# Mutating a minibinder against a DUF4375 protein

The target is a DUF4375 domain-containing protein from a Gammaproteobacteria bacterium.

Target sequence: MCAGGAFPATVGGRSKSSLAGKETPVDAALARALVEALQAEVNNGGFEQFFFNSAGDRTRETIEALSAIGAPHTASIVGRAAAKFPGGLPPEDRFARQRLLLDRVSPDSDAFSEEDAAFLEHREDLEALVSKYAG

Starting binder: SLFAEAYEEAKEFFEEVLGLSEEEAEEKARKLLKKLKRLSLIELAEAAEAAGFDVDSLVNKMETDEQIDKFLEENEEAARKSLEQNLERYKERQ

Co-folded model of the target and the binder:
């Protein structure tokens, strides 16, 4: 019924104003999908890969999902990486984001070295947190 | 092959110009080639946009290394020129 935010074809790619403020819980299926995409991309190719690929389209929502599942350290890492984009967040438009990433944010492919290293320490067990959140 | 030439030139640069060990040069050349492929994809996408194609549809299909490699191989002449130019720009900035 209210599962409209769990799939890529939903309004998830467009920011919605918070109608109930910050009290609506992040959908469990959406949180799982966003966190799994983050892990797949960063574990394979770092934050440069995450922002280059479609997972980066929903960076803000990914940070929110990390906070919701109880991963504030990882949320902070992603937030610091995202803040390196002009305006404080990567553009949702993928081609615009890719050009900005390669031309300005990480022209030498080393902009995210600290965040990559911190993420790969796996201080928070994201798989366990997602599973607990999803119930 | 298209990518082997760029890889070997990058490795040679890291070893001979920057003085890195072979192991370090191999790792950096592999990472640099991955970056150069992405730059070449975006450069070719920009050219396609100028020719009137829908670049969002194009780039949405190019996420994995295999997908990017296939696209560049299917456009080998333009990809080779782009890779060579991007590698040269990288080397000049070092």
């Amino acid at each position: 019924m209210c599962a409209g935010g769990a799939f890529p074809a939903t309004v998830g790619g467009r920011s919605k104003s918070s109608l109930a403020g910050k009290e609506t819980p992040v959908d469990a299926a959406l949180a799982r999908a966003l966190v799994e995409a983050l892990q797949a991309e960063v574990n394979n190719g770092g934050f440069e890969q995450f922002f280059f690929n479609s997972a980066g389209d929903r960076t803000r929502e990914t940070i929110e999902a990390l906070s919701a599942i109880g991963a504030p350290h990882t949320a902070s890492i992603v937030g610091r990486a995202a803040a390196k984009f002009p305006g404080g967040l990567p553009p949702e438009d993928r081609f615009a984001r890719q050009r900005l990433l390669l031309d300005r944010v990480s022209p030498d492919s080393d902009a995210f070295s600290e965040e990559d290293a911190a993420f790969l320490e796996h201080r928070e067990d994201l798989e366990a947190l997602v599973s607990k959140y999803a119930g | 092959s298209l990518f082997a030439e760029a890889y070997e030139e990058a490795k040679e640069f890291f070893e001979e110009v920057l003085g890195l060990s072979e192991e370090e040069a191999e790792e950096k050349a592999r990472k640099l080639l991955k970056k150069l492929k992405r730059l070449s994809l975006i450069e070719l996408a920009e050219a396609a946009e100028a020719a009137g194609f829908d670049v969002d549809s194009l780039v949405n299909k190019m996420e994995t290394d295999e997908q990017i490699d296939k696209f560049l191989e299917e456009n080998e002449e333009a990809a080779r020129k782009s890779l060579e130019q991007n590698l040269e720009r990288y080397k000049e900035r070092q």

Every structure here is computed rather than measured, and every verdict on binding is a prediction drawn from those models.

1. K34R+E46D+V59K. In the starting binder, our first reference, Lys34 hydrogen-bonds to target Gln49, Glu46 and Val59 lean on target Phe95, and Val59 makes a backbone hydrogen bond to target Arg94. Taken together, these replacements are predicted to disfavor binding. Asp46 and Lys59 form salt bridges with target Arg99 and Asp93, but binder positions 42 and 46 come away from Phe95. That lost packing may outweigh the new charge pairs.

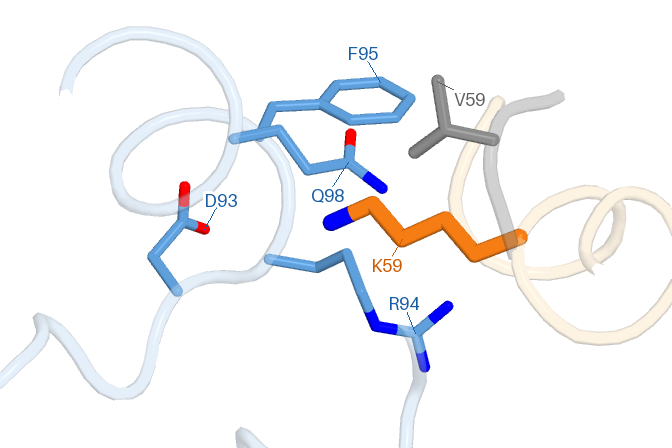
V59K beside target Asp93, Arg94 and Phe95, with the old side chain gray, the new one orange and target residues blue. Here and below, any dashes link polar atoms that lie close in one sampled model; a bond that most other predictions lack is treated as absent in the text.

2. K35H+E49V+E63Y. Lys35 touches target Leu102 and hydrogen-bonds to the target's Ser106–Ser109 loop. Glu49 grazes target Phe95, while Glu63 hydrogen-bonds to target Ser54 and pairs with Arg94. The modeled interaction between the target and this mutant suffers. His35 reaches target Glu48 and Ser109, Val49 has no steady partner, and Tyr63 makes only a backbone hydrogen bond to target Asn53. Giving up two polar networks probably explains the drop.

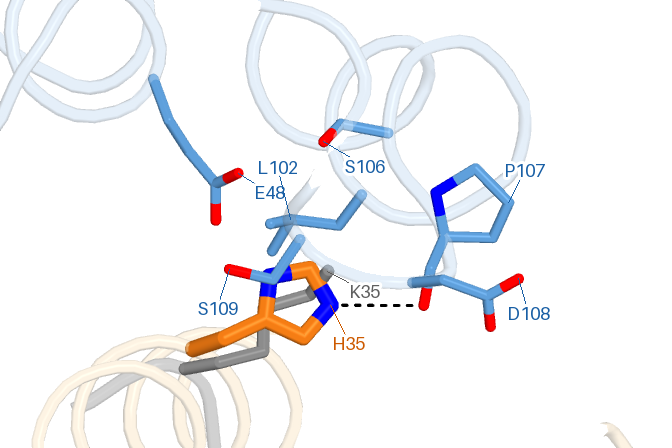
K35H near target Glu48, Leu102 and the Ser106–Ser109 loop.

3. D56M. Asp56 sits close to the like-charged target Asp93. The short version for D56M: likely worse predicted binding. Met56 removes the charge conflict and settles against target Phe95, but binder Met62 loses its backbone hydrogen bond to target Arg94. A sensible local change may have disturbed its surroundings.

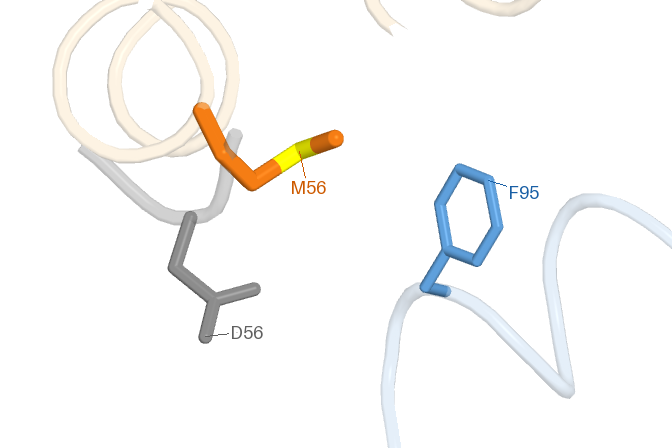
D56M and target Phe95, with the old binder overlaid on the new pose.

4. E43D. Glu43, in the binder's second helix, has no lasting target contact. According to the prediction, E43D makes the binder better at holding the target. Asp43 forms a salt bridge with target Arg99, and binder Ile42 now rests against that arginine too, although Lys34 lets go of target Gln49. The shorter side chain seems to place the same charge more usefully. This mutant becomes the reference.

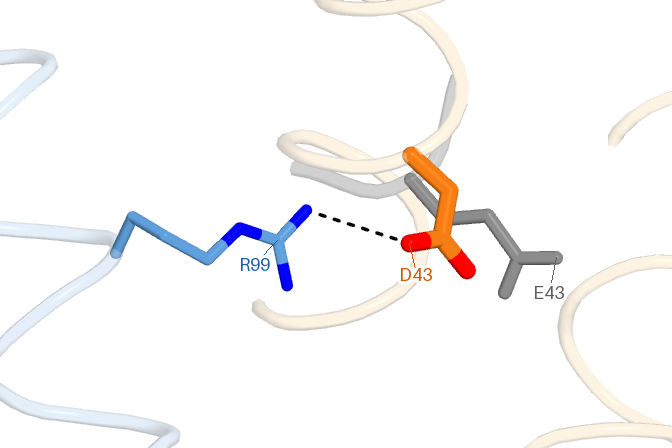
E43D beside target Arg99.

5. E46D+V55Y+E63Y. Glu46 and Val55 both touch target Phe95, with Glu46 now also paired to Arg99. Glu63 engages target Asn53, Ser54 and Arg94. With these replacements, modeled binding appears greatly diminished. The binder shifts, and although Tyr55 reaches target Gln98, Asp46 loses its salt bridge and Tyr63 holds nothing steadily. Those losses or the added bulk at 55 could be responsible.

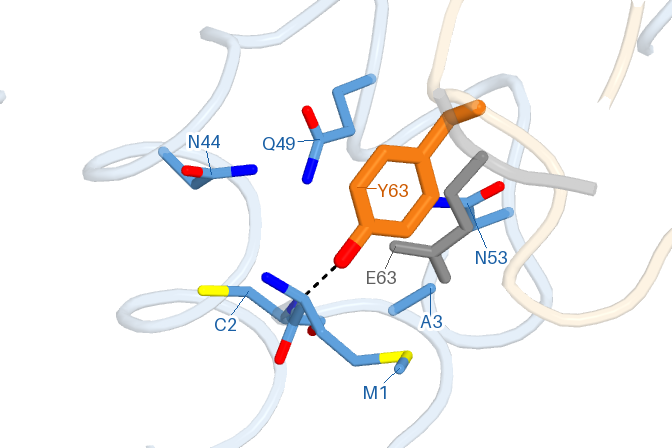
E63Y with target Asn44, Gln49 and Asn53, the old binder overlaid on the new pose.

6. L41I+E49Y+D56E. Binder Leu41 and Glu49 only brush target Phe52 and Phe95, respectively, and Asp56 lies near target Asp93. The computed call for this mutant is weaker binding than the reference. None of the new side chains finds a stable partner. Binder Ile42 trades Phe95 for Phe52, and Val59 and Met62 lose their backbone bonds to target Arg94, so the cost may be indirect.

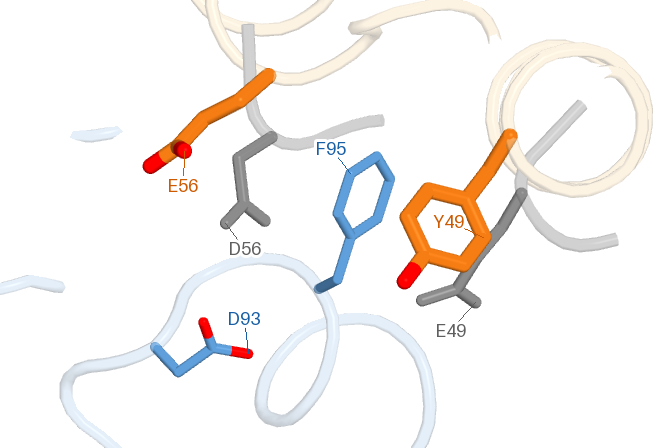
D56E and E49Y near target Asp93 and Phe95.

7. R38F. Arg38, on the second helix, lies against target Phe52. Taken on its own, R38F appears to strongly disfavor binding in the model. Phe38 still touches Phe52, but the binder repositions and its Ile42 loses target Phe95 and Arg99. A rigid ring may fit poorly where arginine offers a flexible stalk with a water-friendly tip.

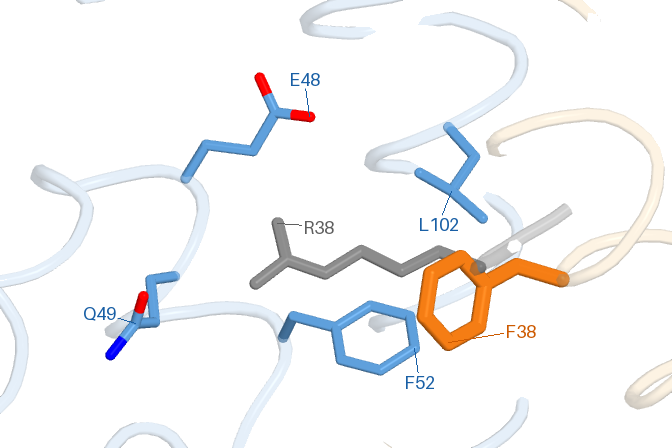
R38F among target Glu48, Gln49, Phe52 and Leu102.

8. E46W+Y90F+R93Y. Glu46 contacts target Phe95 and Arg99. In the fifth helix, Tyr90 skims target Asp108, while Arg93 pairs with it and hydrogen-bonds to the backbone of target Pro107. The predicted interaction with the target suffers badly. Trp46 leans on Arg99 alone, Phe90 and Tyr93 contribute little, and binder Asp43 also loses its bridge to Arg99. Stripping these salt bridges is a plausible cause.

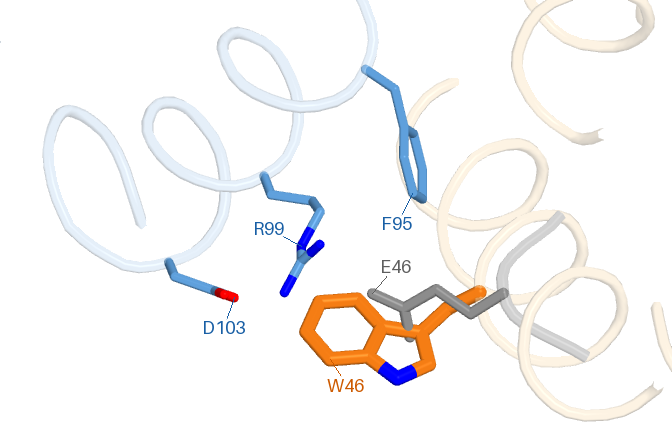
E46W with target Phe95, Arg99 and Asp103.

9. I42V+V59L+D69E. Ile42 nestles against target Phe95, Gln98 and Arg99, Val59 makes a backbone bond to target Arg94, and Asp69 has no steady partner. The short version: the model expects better binding. Val42 keeps those neighbors and adds target Phe52, while Leu59 packs against Arg94 and Phe95, and binder Asn60 gains a hydrogen bond to Arg94. Glu69 remains unengaged. The hydrophobic fit may be snugger, though no replacement is tested alone. All three enter the reference.

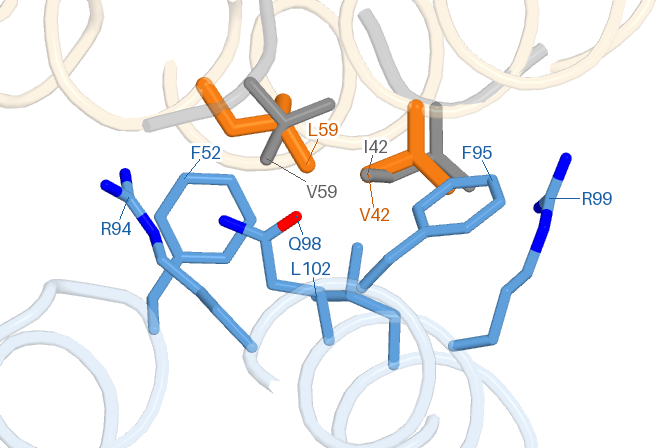
I42V and V59L with target Phe52, Arg94, Phe95 and Arg99.

10. K35V+E63Q+R93Q. Lys35 hydrogen-bonds to the target backbone at Leu102, Ser106 and Pro107. Glu63 holds target Asn53, Ser54 and Arg94, and binder Arg93 currently has no firm contact. According to the prediction, this set makes the binder much worse at holding the target. Val35 merely touches Leu102, Gln63 barely reaches target Gln49, and Gln93 stays free. Valine lacks lysine's amine and glutamine lacks glutamate's charge, which probably undoes both anchors.

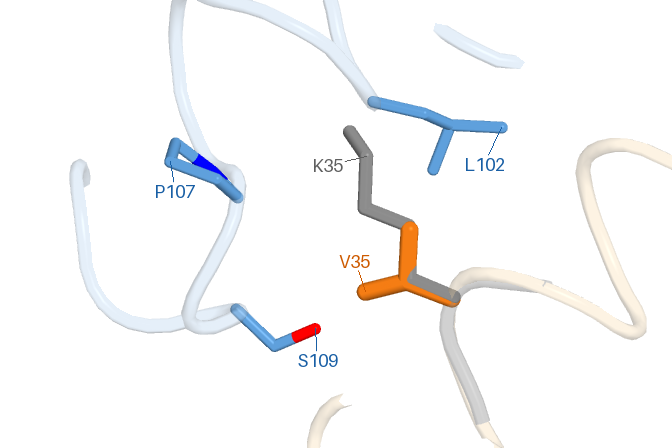
K35V with target Leu102, Pro107 and Ser109, the old binder overlaid on the new pose.

11. D43K+E63K+R93K. Asp43 and Glu63 pair with target Arg99 and Arg94, respectively, while binder Arg93 is unengaged. In the presence of three new lysines, predicted binding appears diminished. Both salt bridges vanish, only Lys63 touches the target, at Ser54, and binder Val42 slips off target Phe95. Reversing the charges that face two arginines is the likely problem.

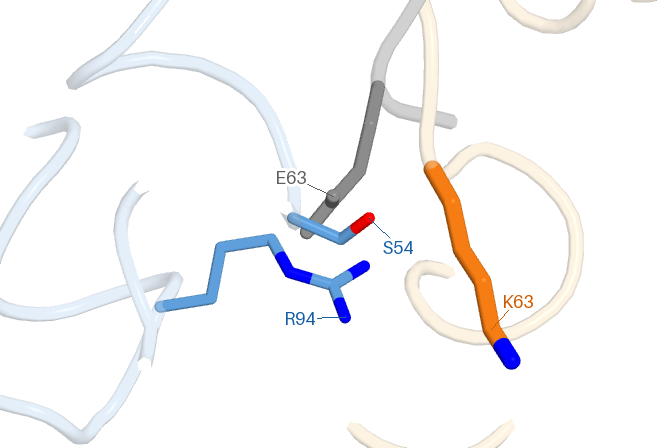
E63K with target Ser54 and Arg94, the old binder overlaid on the new pose.

12. L41E+E46D+E49W. Binder Leu41 rests on target Phe52, Glu46 contacts target Phe95 and Arg99, and Glu49 just reaches Phe95. The computed verdict is binding far weaker than the reference. Asp46 keeps both partners, but the binder's Glu41 and Trp49 make only glancing contacts, and its Val42 loses Phe95. Putting a charge in place of leucine beside an aromatic ring may be costly, though the three effects cannot be separated.

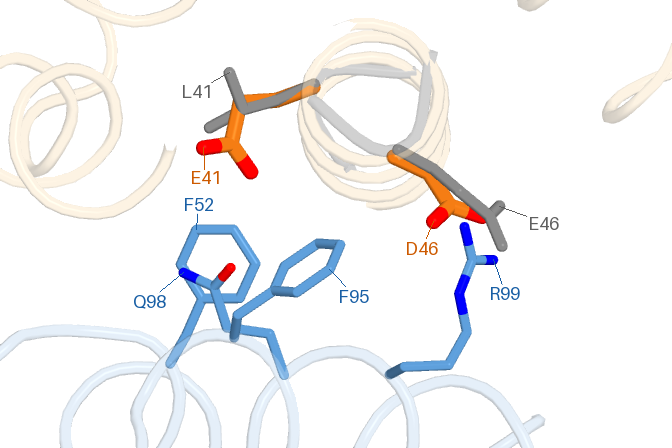
E46D and L41E with target Phe52, Phe95, Gln98 and Arg99.

13. E63R. From its loop, Glu63 binds target Asn53, Ser54 and Arg94, but also sits near the like-charged target Glu41. By itself, E63R is predicted to disfavor binding. Arg63 turns that repulsion into a salt bridge with Glu41 and surrenders the other contacts. Here, one new pair apparently does not repay the lost network.

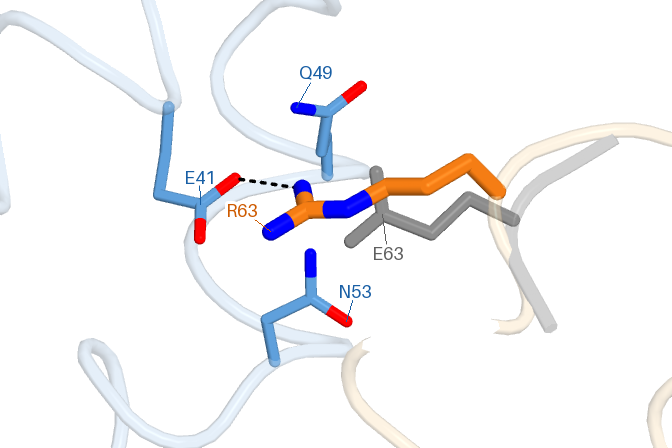
E63R with target Glu41, Gln49 and Asn53, the old binder overlaid on the new pose.

14. L39E+S40A+E46Q. Leu39 touches target Leu102, Ser40 has no regular partner, and Glu46 spans target Phe95 and Arg99. The modeled interaction between the target and this mutant benefits. Glu39 still touches Leu102, now joined by binder Arg38 and Val42. Gln46 keeps Phe95 and swaps the Arg99 salt bridge for a hydrogen bond. Ala40 makes no contact but may steady the helix. Closer packing around Leu102 could explain the gain, and the whole set is carried forward.

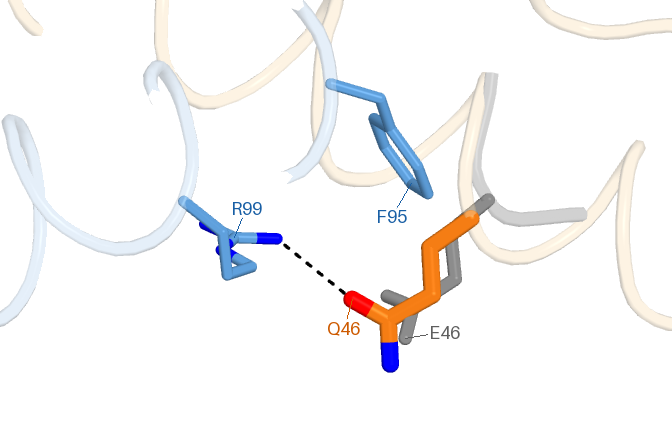
E46Q beside target Phe95 and Arg99.

15. E63P. Glu63 again ties the binder's loop to target Asn53, Ser54 and Arg94. The short version for E63P: much worse predicted binding. Pro63 touches only target Phe52, the binder moves, and its Lys35 and Val42 lose target Pro107 and Leu102, respectively. Proline has neither a carboxylate nor a backbone NH, and its ring probably constrains the loop too.

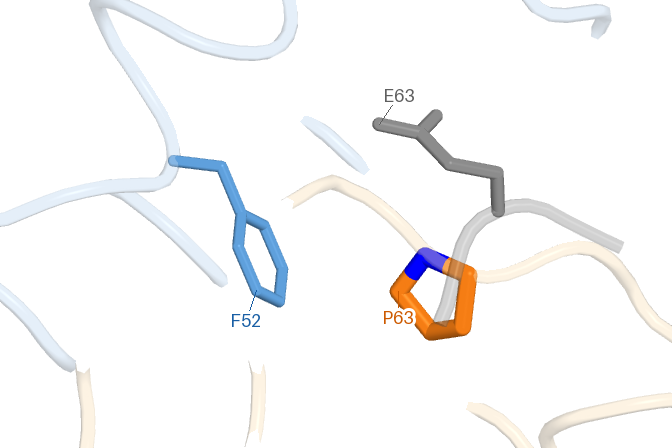
E63P and target Phe52, with the old binder overlaid on the new pose.

16. E15M+E63R+Q67K. Glu15 and Gln67 have no steady target contacts, while Glu63 holds its usual network. According to the prediction, this combination leaves the binder about as good at holding the target. Arg63 pairs with target Glu41 and retains Asn53, while Met15 and Lys67 stay unengaged. Binder Lys31 gains bonds to target Ser109 and Asp110, which may offset the losses at 63. The reference stays.

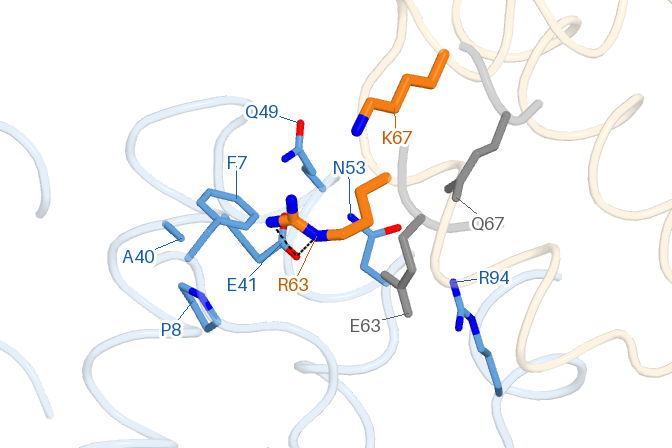
E63R and Q67K with target Glu41, Gln49, Asn53 and Arg94.

The best design is mutant 14, which carries L39E+S40A+I42V+E43D+E46Q+V59L+D69E. Its interface is modeled with confidence, and it is predicted to bind far better than the starting binder.

Final binder: SLFAEAYEEAKEFFEEVLGLSEEEAEEKARKLLKKLKREALVDLAQAAEAAGFDVDSLLNKMETDEQIEKFLEENEEAARKSLEQNLERYKERQ

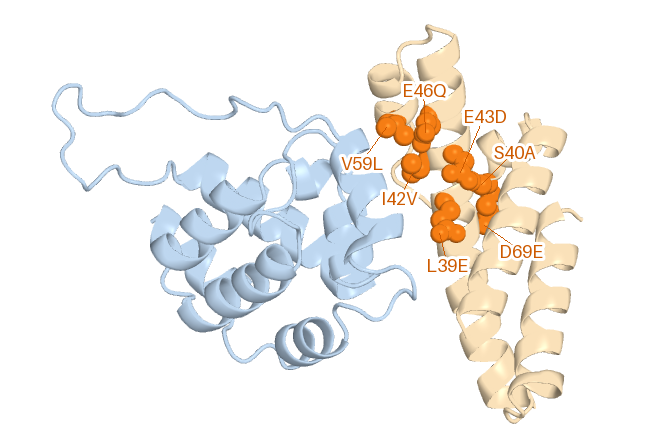
The final complex, with the target pale blue, the binder pale orange and side chains that differ from the start as orange spheres.

The predictions favor modest aliphatic side chains against the target's Phe52, Phe95 and Leu102. Binder Val42 reaches all three, supported by Leu41, Ala45, Val55 and Leu59, with flexible Arg38 alongside. Around that core, they favor a short acid at binder position 43 and glutamine or glutamate at 46, both facing target Arg99. Lysine suits position 35, where it bonds to the target backbone, and binder Arg93 adds a less consistent link to target Asp108. Glutamate at 63 serves target Asn53, Ser54 and Arg94, and only arginine, accompanied by other replacements, draws level with it.

The models argue against proline at 63, phenylalanine at 38 and loosening the grip on Phe95. Every mutant that introduces an aromatic ring is predicted to bind worse, though most carry other changes too. Nearby like charges are not automatically worth removing: doing so with single replacements at binder positions 56 and 63 costs other contacts and lowers predicted binding.